Recognition of an IclR family transcriptional regulator by a minibinder

A tryptophan in a loop, next to a histidine and flanked by charged residues, was the most distinctive feature of this site on an IclR family transcriptional regulator from Gammaproteobacteria. The binder was a 65-residue minibinder that presented two helices and a connecting loop. All structures and outcomes here were computed, and no affinity was measured.

Target sequence: NVSIRSIAHPYMKNLADYAGAAVALATRDRLNMIYLDVVQGKGNMTMRRQVGTYLPIHLSSMGRACLAAMPEDEREFLLNAIRNKHKEDWIKINRDLDKAFKDYQDFGYCFSIGEWHKDVNSVAVPLIHEQHGLLVFNCGGPSFIMNREKLEEDIAPRLLHMVNN

Starting binder: MTKEEIKKLIKEAKEFLERIREAQRKYENGEDKLYPGDEDYGIGLEFEEEIGENILARLQKELAQ

The two are predicted to dock like this:
């Protein structure tokens, strides 16, 4: 974990500075995504609420990318668990996840465009690491900075390039 | 950026913070209709508030230069 954070951090900082937004590295713990590192652009500061912060797997681009990239057996198990926990909202959750899985298959990344909060947009790319397992990088922030067009046309390709190289 | 562009972004950042803080208030008071009682949603709101506050502070510093 320490090694991957150290290797990734400079690249995350470069993208965060370019985007003027936050770039994060996370892993999965049960039905949550846990931040391992968060970098905000245009400064040297690490955010106060960073490492150890939890986000639900079904609400964020990071969780969606994680589900999309994991083995089918594990994904189906987790989807059943999400359905059982969120029965009343399952139809919407399943529809949003199906869209994210198709985006991953087509492009290699997943979006969250105002889906958990109307003023927040993000894009995420998973990385399967032999030693650390399934990791996820994301770039996101307030929609007035990270609008849909910027995410789709500029940020997503850059994030994908960062993760694959 | 021009000073006018910076002023516009400051206005948008303040409006973003107002909306995120209202969502936090509704969540804390049990008034949230989308994710009632969801602690991870509440933590997510705090995370986004911090991002917005940092953006606003940076923009205000740029305007003053």
């Amino acid at each position: 974990n320490v090694s991957i954070r150290s290797i990734a951090h400079p690249y995350m900082k470069n993208l965060a500075d370019y985007a003027g937004a936050a770039v994060a590295l996370a892993t999965r713990d049960r039905l949550n995504m846990i931040y391992l590192d968060v970098v905000q652009g245009k400064g040297n500061m690490t955010m106060r609420r960073q490492v150890g912060t939890y986000l639900p797997i079904h609400l964020s681009s990071m969780g969606r990318a994680c589900l999309a990239a994991m083995p089918e057996d594990e994904r189906e198990f987790l989807l059943n668990a999400i359905r059982n926990k969120h029965k009343e909202d399952w139809i919407k959750i399943n529809r949003d996840l199906d869209k994210a899985f198709k985006d991953y298959q087509d492009f290699g990344y997943c979006f969250s465009i105002g889906e958990w909060h109307k003023d927040v947009n993000s894009v995420a790319v998973p990385l399967i690491h032999e030693q650390h397992g399934l990791l996820v990088f994301n770039c996101g922030g307030p929609s007035f900075i990270m609008n849909r067009e910027k995410l789709e046309e500029d940020i997503a390709p850059r994030l994908l390039h960062m993760v694959n190289n | 950026m021009t000073k006018e562009e910076i002023k516009k972004l400051i206005k948008e950042a303040k409006e973003f913070l107002e909306r995120i803080r209202e969502a936090q208030r509704k969540y804390e008071n049990g008034e949230d209709k989308l994710y009632p009682g969801d602690e991870d949603y509440g933590i997510g709101l705090e995370f986004e508030e911090e991002i917005g506050e940092n953006i606003l502070a940076r923009l205000q510093k740029e305007l003053a230069q």

Each mutant was made from the current lead, initially the starting binder, and compared with it. Target residues are always identified as such; all others belong to the binder.

1. F16D+Y41K+G44A altered both helices. F16, in the first, lay against target D119, P142 and F144; in the second, Y41 rested on target W116 and G44 grazed target L55 and W116. The combination was predicted to reduce affinity sharply. No reliable pose emerged. Replacing aromatic rings with charges, one beside the acidic target D119, probably cost packing, though the individual effects were inseparable.

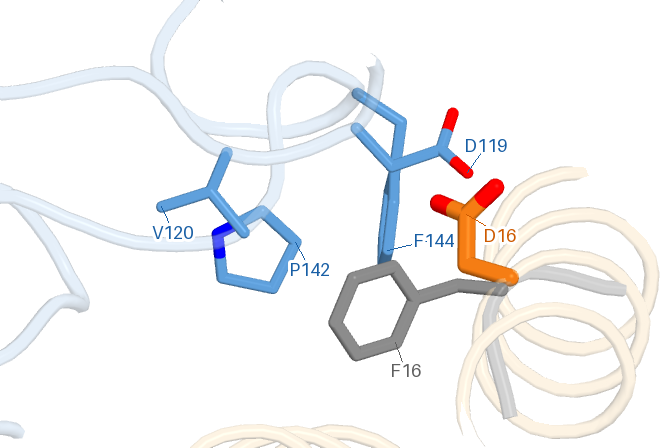
F16D laid onto the earlier pose beside target D119, V120, P142 and F144, with the old side chain gray, the new one orange and target residues blue. Dashes in these pictures mark polar contacts in a single prediction; some don't hold up in repeat predictions, and the text doesn't count them.

2. D38P changed a loop residue that only brushed target H86. It amounted to a neutral mutation for predicted binding. The proline made no lasting contact, although P36 now met target P56 and I43 met target Y54. The loop apparently tolerated a stiffer backbone here.

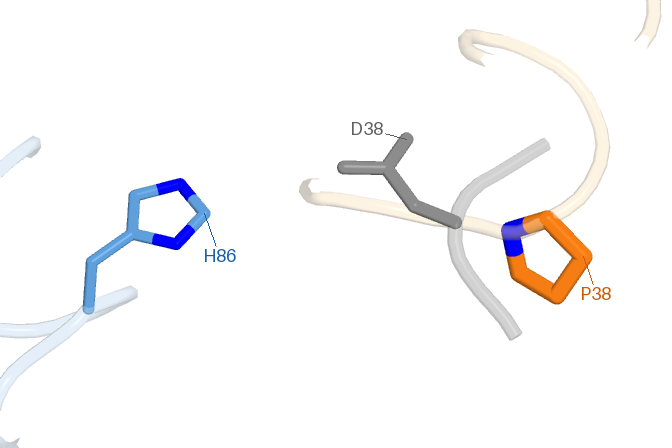
D38P near target H86.

3. D38K reversed the charge at the same position, on the fringe of target H86. Predicted binding was on par with that of the current lead. The lysine found no steady partner; elsewhere I51 settled against target Q40, and D40 lost its hydrogen bond to target N32. Position 38 seemed too peripheral for charge to matter.

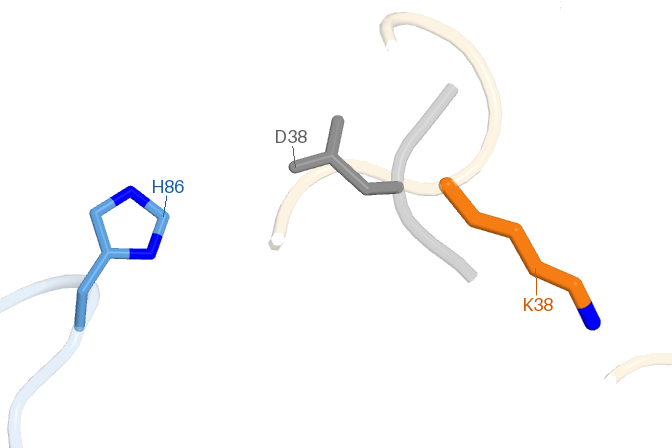
D38K near target H86.

4. D40V removed a second-helix carboxylate that hydrogen-bonded to target N32 and touched target P56. In modelled binding, this was neither a gain nor a loss. The valine lay against target N32, Y54, L55 and P56, and I51 reached target Q40. Added packing may have offset the missing hydrogen bond.

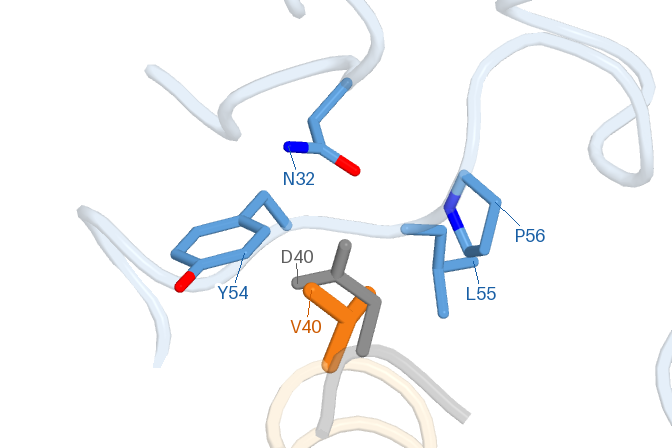
D40V among target N32, Y54, L55 and P56.

5. F16I+R19Y+N54H replaced the ring lying on target D119, P142 and F144, a first-helix arginine salt-bridged to target D119, and a second-helix asparagine hydrogen-bonded to target Q40. Much looser binding was predicted. The mutant could not be placed with confidence, and any of these losses might have been responsible.

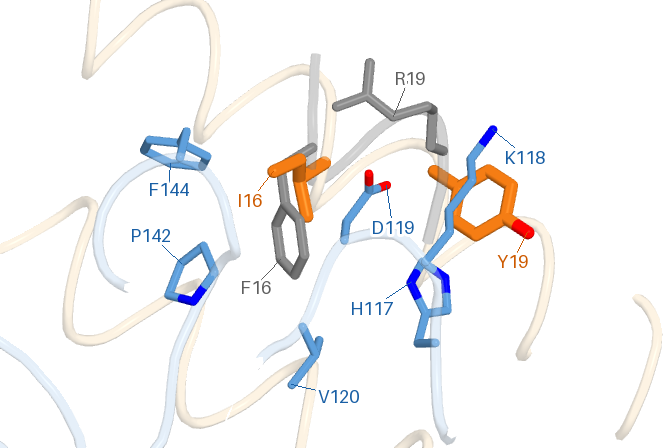
F16I and R19Y beside target H117, K118, D119, V120, P142 and F144.

6. R19E reversed the charge that paired with target D119 while sitting close to the like-charged target K118. The mutation was predicted to be strongly affinity-reducing. No dependable pose remained. Glutamate probably turned attraction to the aspartate into repulsion, which the nearby lysine could not make up for.

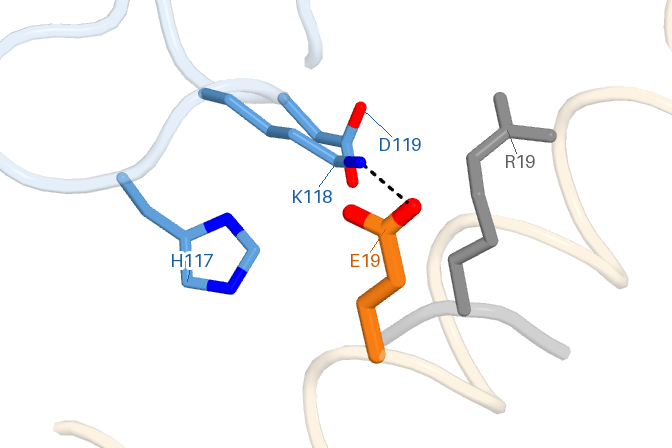
R19E beside target H117, K118 and D119.

7. R19A+A23R+E50A involved the salt bridge to target D119, a first-helix alanine grazing target H117, and a second-helix glutamate that touched target M47, hydrogen-bonded to the target R48 backbone and paired with target R49. Together they were a downgrade to predicted binding. The pose became uncertain. Losing R19's charge was a plausible cause, but the other mutations could also have contributed.

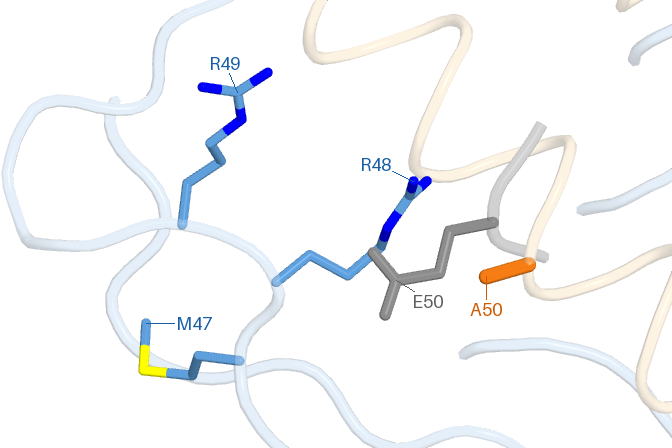
E50A beside target M47, R48 and R49.

8. F16L exchanged the ring against target D119, P142 and F144 for a branched aliphatic group. Predicted binding was far worse than that of the current lead. The model gave no trustworthy placement. Hydrophobicity alone seemed insufficient: a broad, flat ring probably suited the target's proline and phenylalanine better.

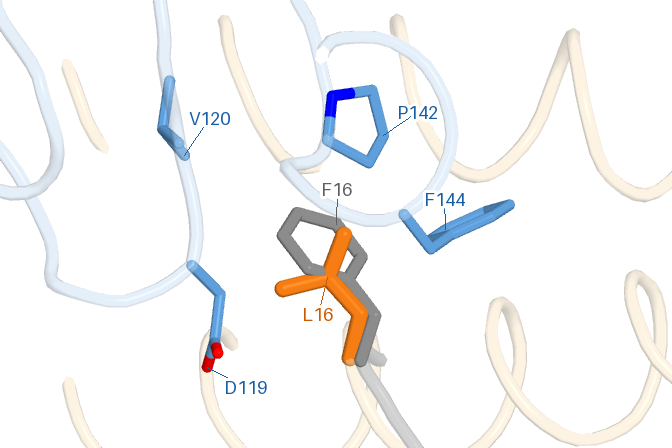
F16L beside target D119, V120, P142 and F144.

9. E48F replaced a second-helix glutamate lying against target W116 and V120. In predicted binding it was an improvement, and it became the current lead. The phenylalanine kept those neighbors and reached target G141. Binder Y35 gained a hydrogen bond to the target W116 backbone and I51 met target Q40, while D40 left target P56. A ring likely suited this nonpolar surface better than a carboxylate, which is costly to strip of water.

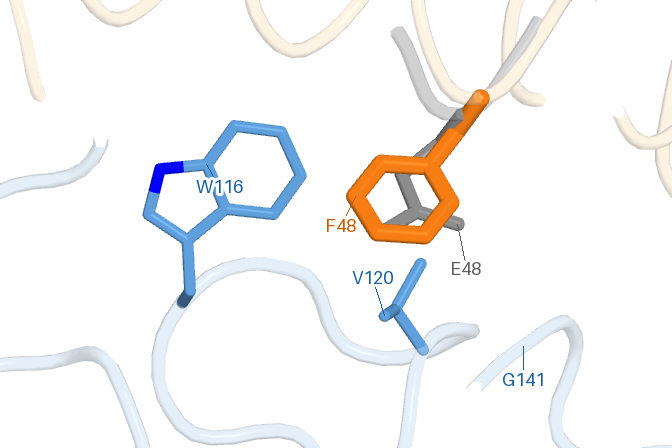
E48F with target W116, V120 and G141.

10. E50L changed a glutamate that, in the current lead, only skimmed target Q40, T46 and M47. Binding was predicted to hold steady. The leucine leaned on target M45, apparently exchanging one marginal interaction for another.

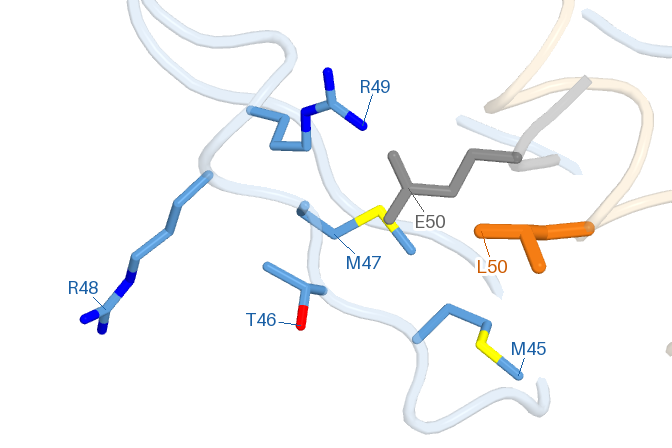
E50L beside target M45, T46, M47, R48 and R49.

11. L34R replaced a loop leucine that had no consistent target contact. The mutation was predicted to enhance affinity and was carried forward alongside E48F. The arginine hydrogen-bonded to the backbone of target E115 and W116. Its length and donor-rich tip probably let it reach carbonyls that leucine could not engage.

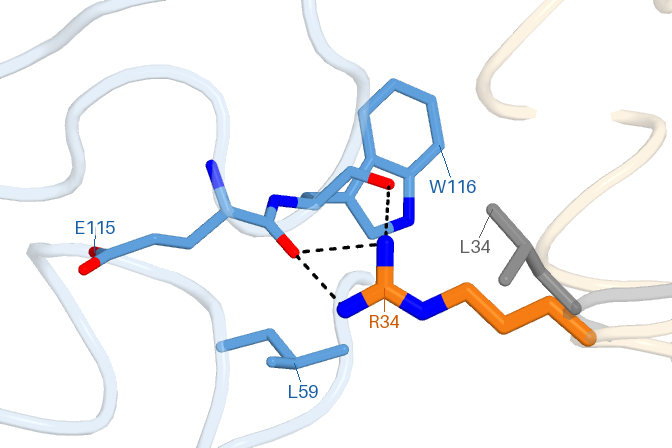
L34R with target L59, E115 and W116.

12. Y41F removed only the hydroxyl from the tyrosine resting on target W116. This was a major downgrade to predicted binding. The ring stayed on the tryptophan, but the hydrogen bonds from R34 to the target E115 backbone and from binder Y35 to the target W116 backbone disappeared. The hydroxyl may have helped position the binder's loop, although no direct bond from it to the target was seen.

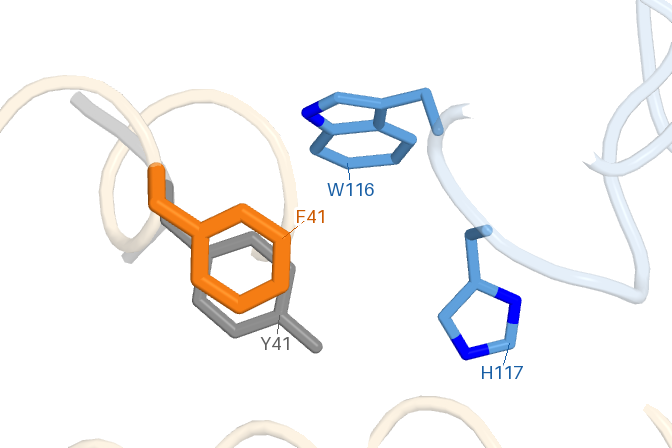
Y41F beside target W116 and H117.

13. A13R enlarged a first-helix alanine that sat against target F144. Expected binding was much worse than that of the current lead. No convincing pose was found. A long, charged side chain probably could not fit where the helix approached the ring so closely.

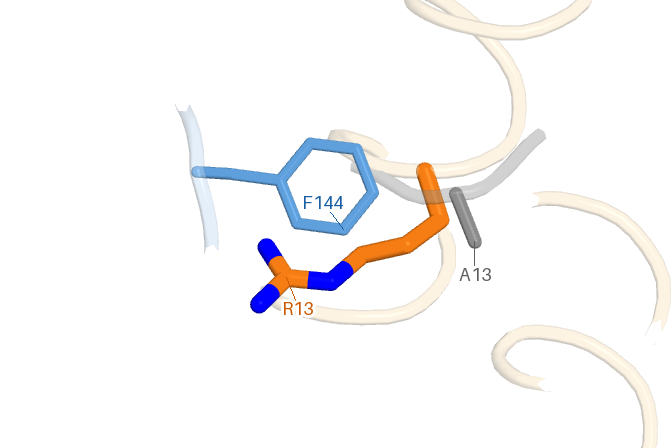
A13R beside target F144.

14. L9F+E12T+E50K changed two first-helix residues bordering target F144, plus the glutamate, which here touched target M47 and hydrogen-bonded to the target R48 backbone. In modelled binding, it was a step backward. F9 only grazed target F144, T12 stayed against it, and K50 met target M45. Despite new packing elsewhere, R34 lost its bond to target E115 and binder Y35 its bond to target W116, suggesting a shift that no single mutation could be blamed for.

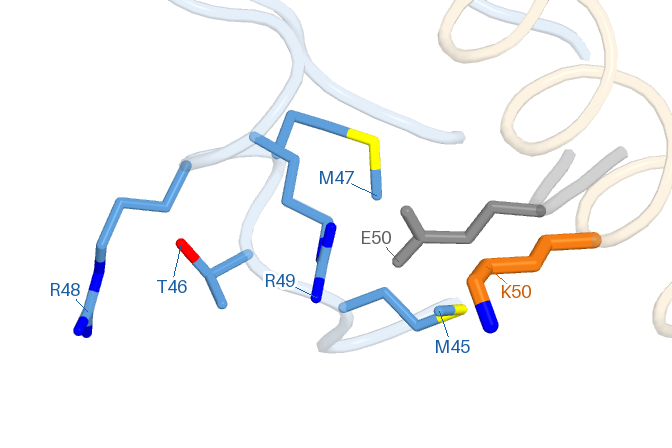
E50K beside target M45, T46, M47, R48 and R49.

15. F16Y+I43W+L45I altered the ring on target D119, P142 and F144 and two second-helix residues: I43, against target T53, and L45, skimming target W116 and H117. Looser binding was predicted. Y16 kept the same partners, W43 lay against target R49, and I45 met target W116. These contacts did not explain the decline.

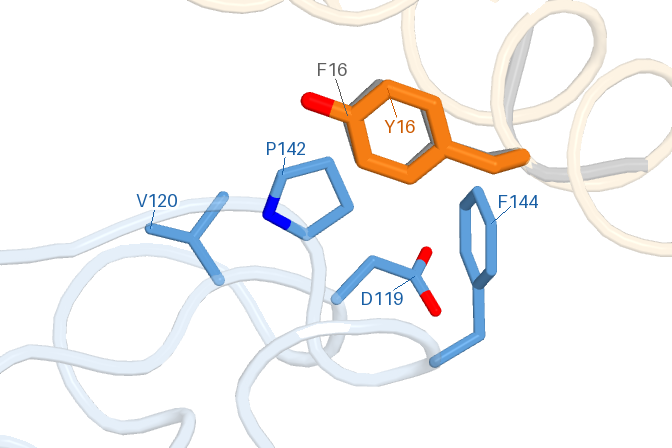
F16Y beside target D119, V120, P142 and F144.

16. A23S+G44M+E50S changed the alanine grazing target H117, the glycine grazing target W116, and the glutamate beside target M47 and R48. The combination was predicted to enhance affinity and became the current lead. S23 hydrogen-bonded to target H117, M44 nestled among target Y35, Q50 and W116, and S50 merely brushed target Q40 and N44. D40 gained a bond to the target Y54 backbone, while I51 lost its backbone bond to target Q40 and L9 left target F144. Filling the space beside the glycine and engaging the histidine could both have helped, but neither was tested alone.

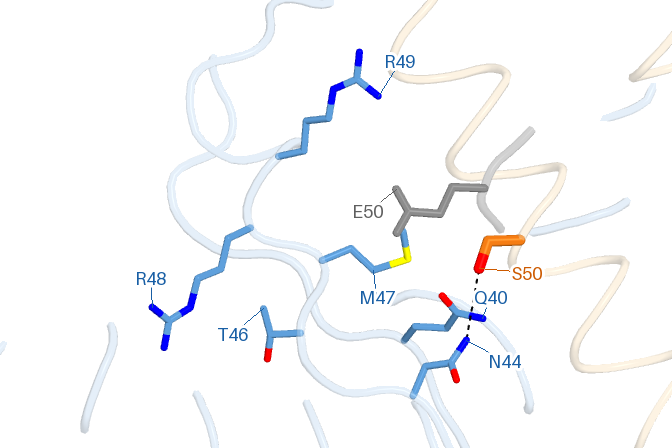
E50S near target Q40, N44, T46, M47, R48 and R49.

17. R19Y+Y41N+I43M replaced the partner of target D119, the tyrosine now against target W116 and H117, and the isoleucine against target R49, Q50 and T53. It was a steep downgrade to predicted binding. Y19 touched target D119 without a salt bridge, N41 hydrogen-bonded to target W116, and M43 barely reached the isoleucine's partners. R34 also lost its bond to target E115. The new hydrogen bond probably could not repay the lost charge pairing and packing.

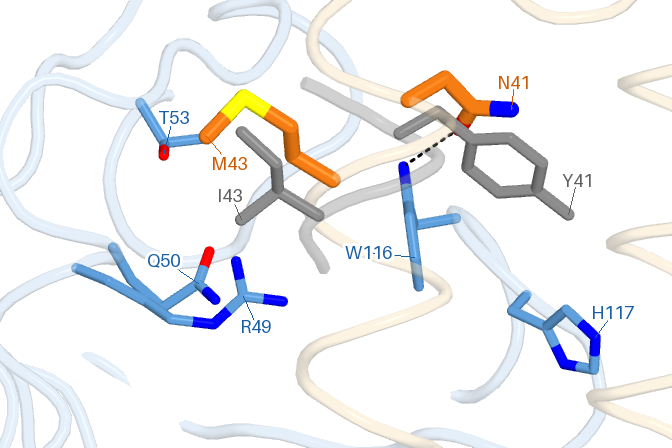
I43M and Y41N with target R49, Q50, T53, W116 and H117.

18. Y41W+F47A+I51W redistributed bulk along the second helix, where Y41 touched target W116 and H117, F47 touched target A22, V38, M47 and Q50, and I51 touched target Q40 and P142. Predicted binding fell far below that of the current lead. W41 kept its neighbors, A47 retained only target Q50, and W51 spread across target A22, Q40, M47, V120 and G140 to P142. F48 lost target G141 and I55 lost target I145, so the larger ring may have displaced its neighbors without making up for F47.

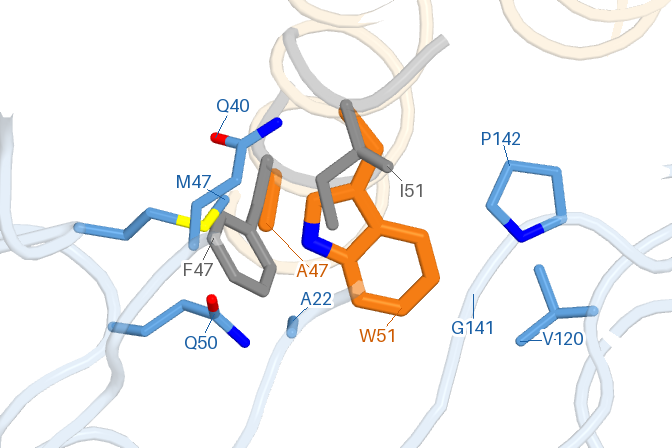
I51W and F47A among target A22, Q40, M47, Q50, V120, G141 and P142.

19. I43S+N54P+R58Q changed the isoleucine against target R49, Q50 and T53, the asparagine now hydrogen-bonded to the target K42 backbone, and a second-helix arginine lying against that like-charged lysine. In predicted binding, it was a step backward. S43 only skimmed target Q50 and T53, P54 and Q58 made no stable contacts, and I55 left target P142. Reduced packing and a proline within the helix probably outweighed any relief of repulsion.

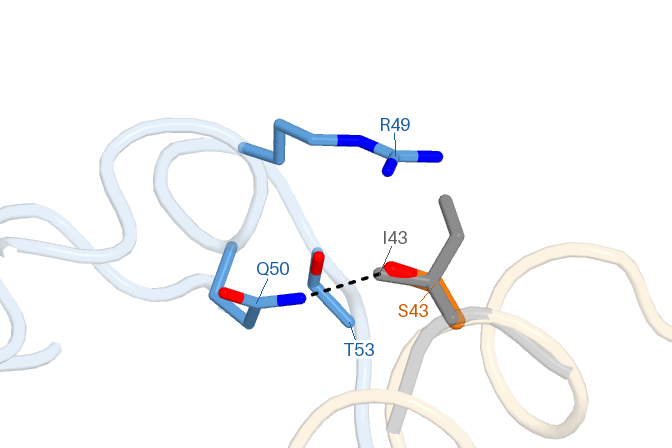
I43S beside target R49, Q50 and T53.

The best design overall was mutant 16, which carried A23S+L34R+G44M+E48F+E50S. Its interface was confidently modelled, and its predicted binding was far better than that of the starting binder.

Final binder: MTKEEIKKLIKEAKEFLERIRESQRKYENGEDKRYPGDEDYGIMLEFFESIGENILARLQKELAQ

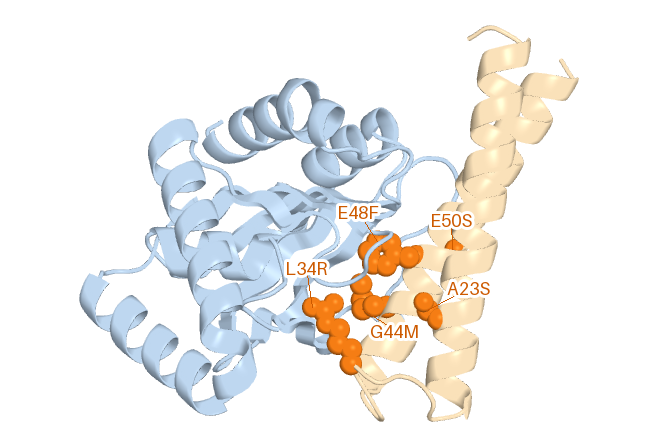
The final complex, with the target pale blue, the binder pale orange and side chains that differ from the start as orange spheres.

The predictions favored a binder that surrounded target W116, with phenylalanine at 48, tyrosine at 41, and R34 and binder Y35 hydrogen-bonding to the target loop's backbone. Methionine at 44 and serine at 23 were favored as part of a combination. On the first helix, the models preferred a small residue at 13 and phenylalanine at 16 against target F144, with arginine at 19 opposite target D119. Nonpolar I43, F47, I51 and I55 completed the interface, though their individual importance was not isolated. Positions 38, 40 and 50 tolerated the single mutations tried. The predictions argued against a bulky, charged residue at 13, an aliphatic one at 16, an acid at 19 and loss of the hydroxyl at 41, and, less certainly, against shrinking F47 or placing proline in the second helix.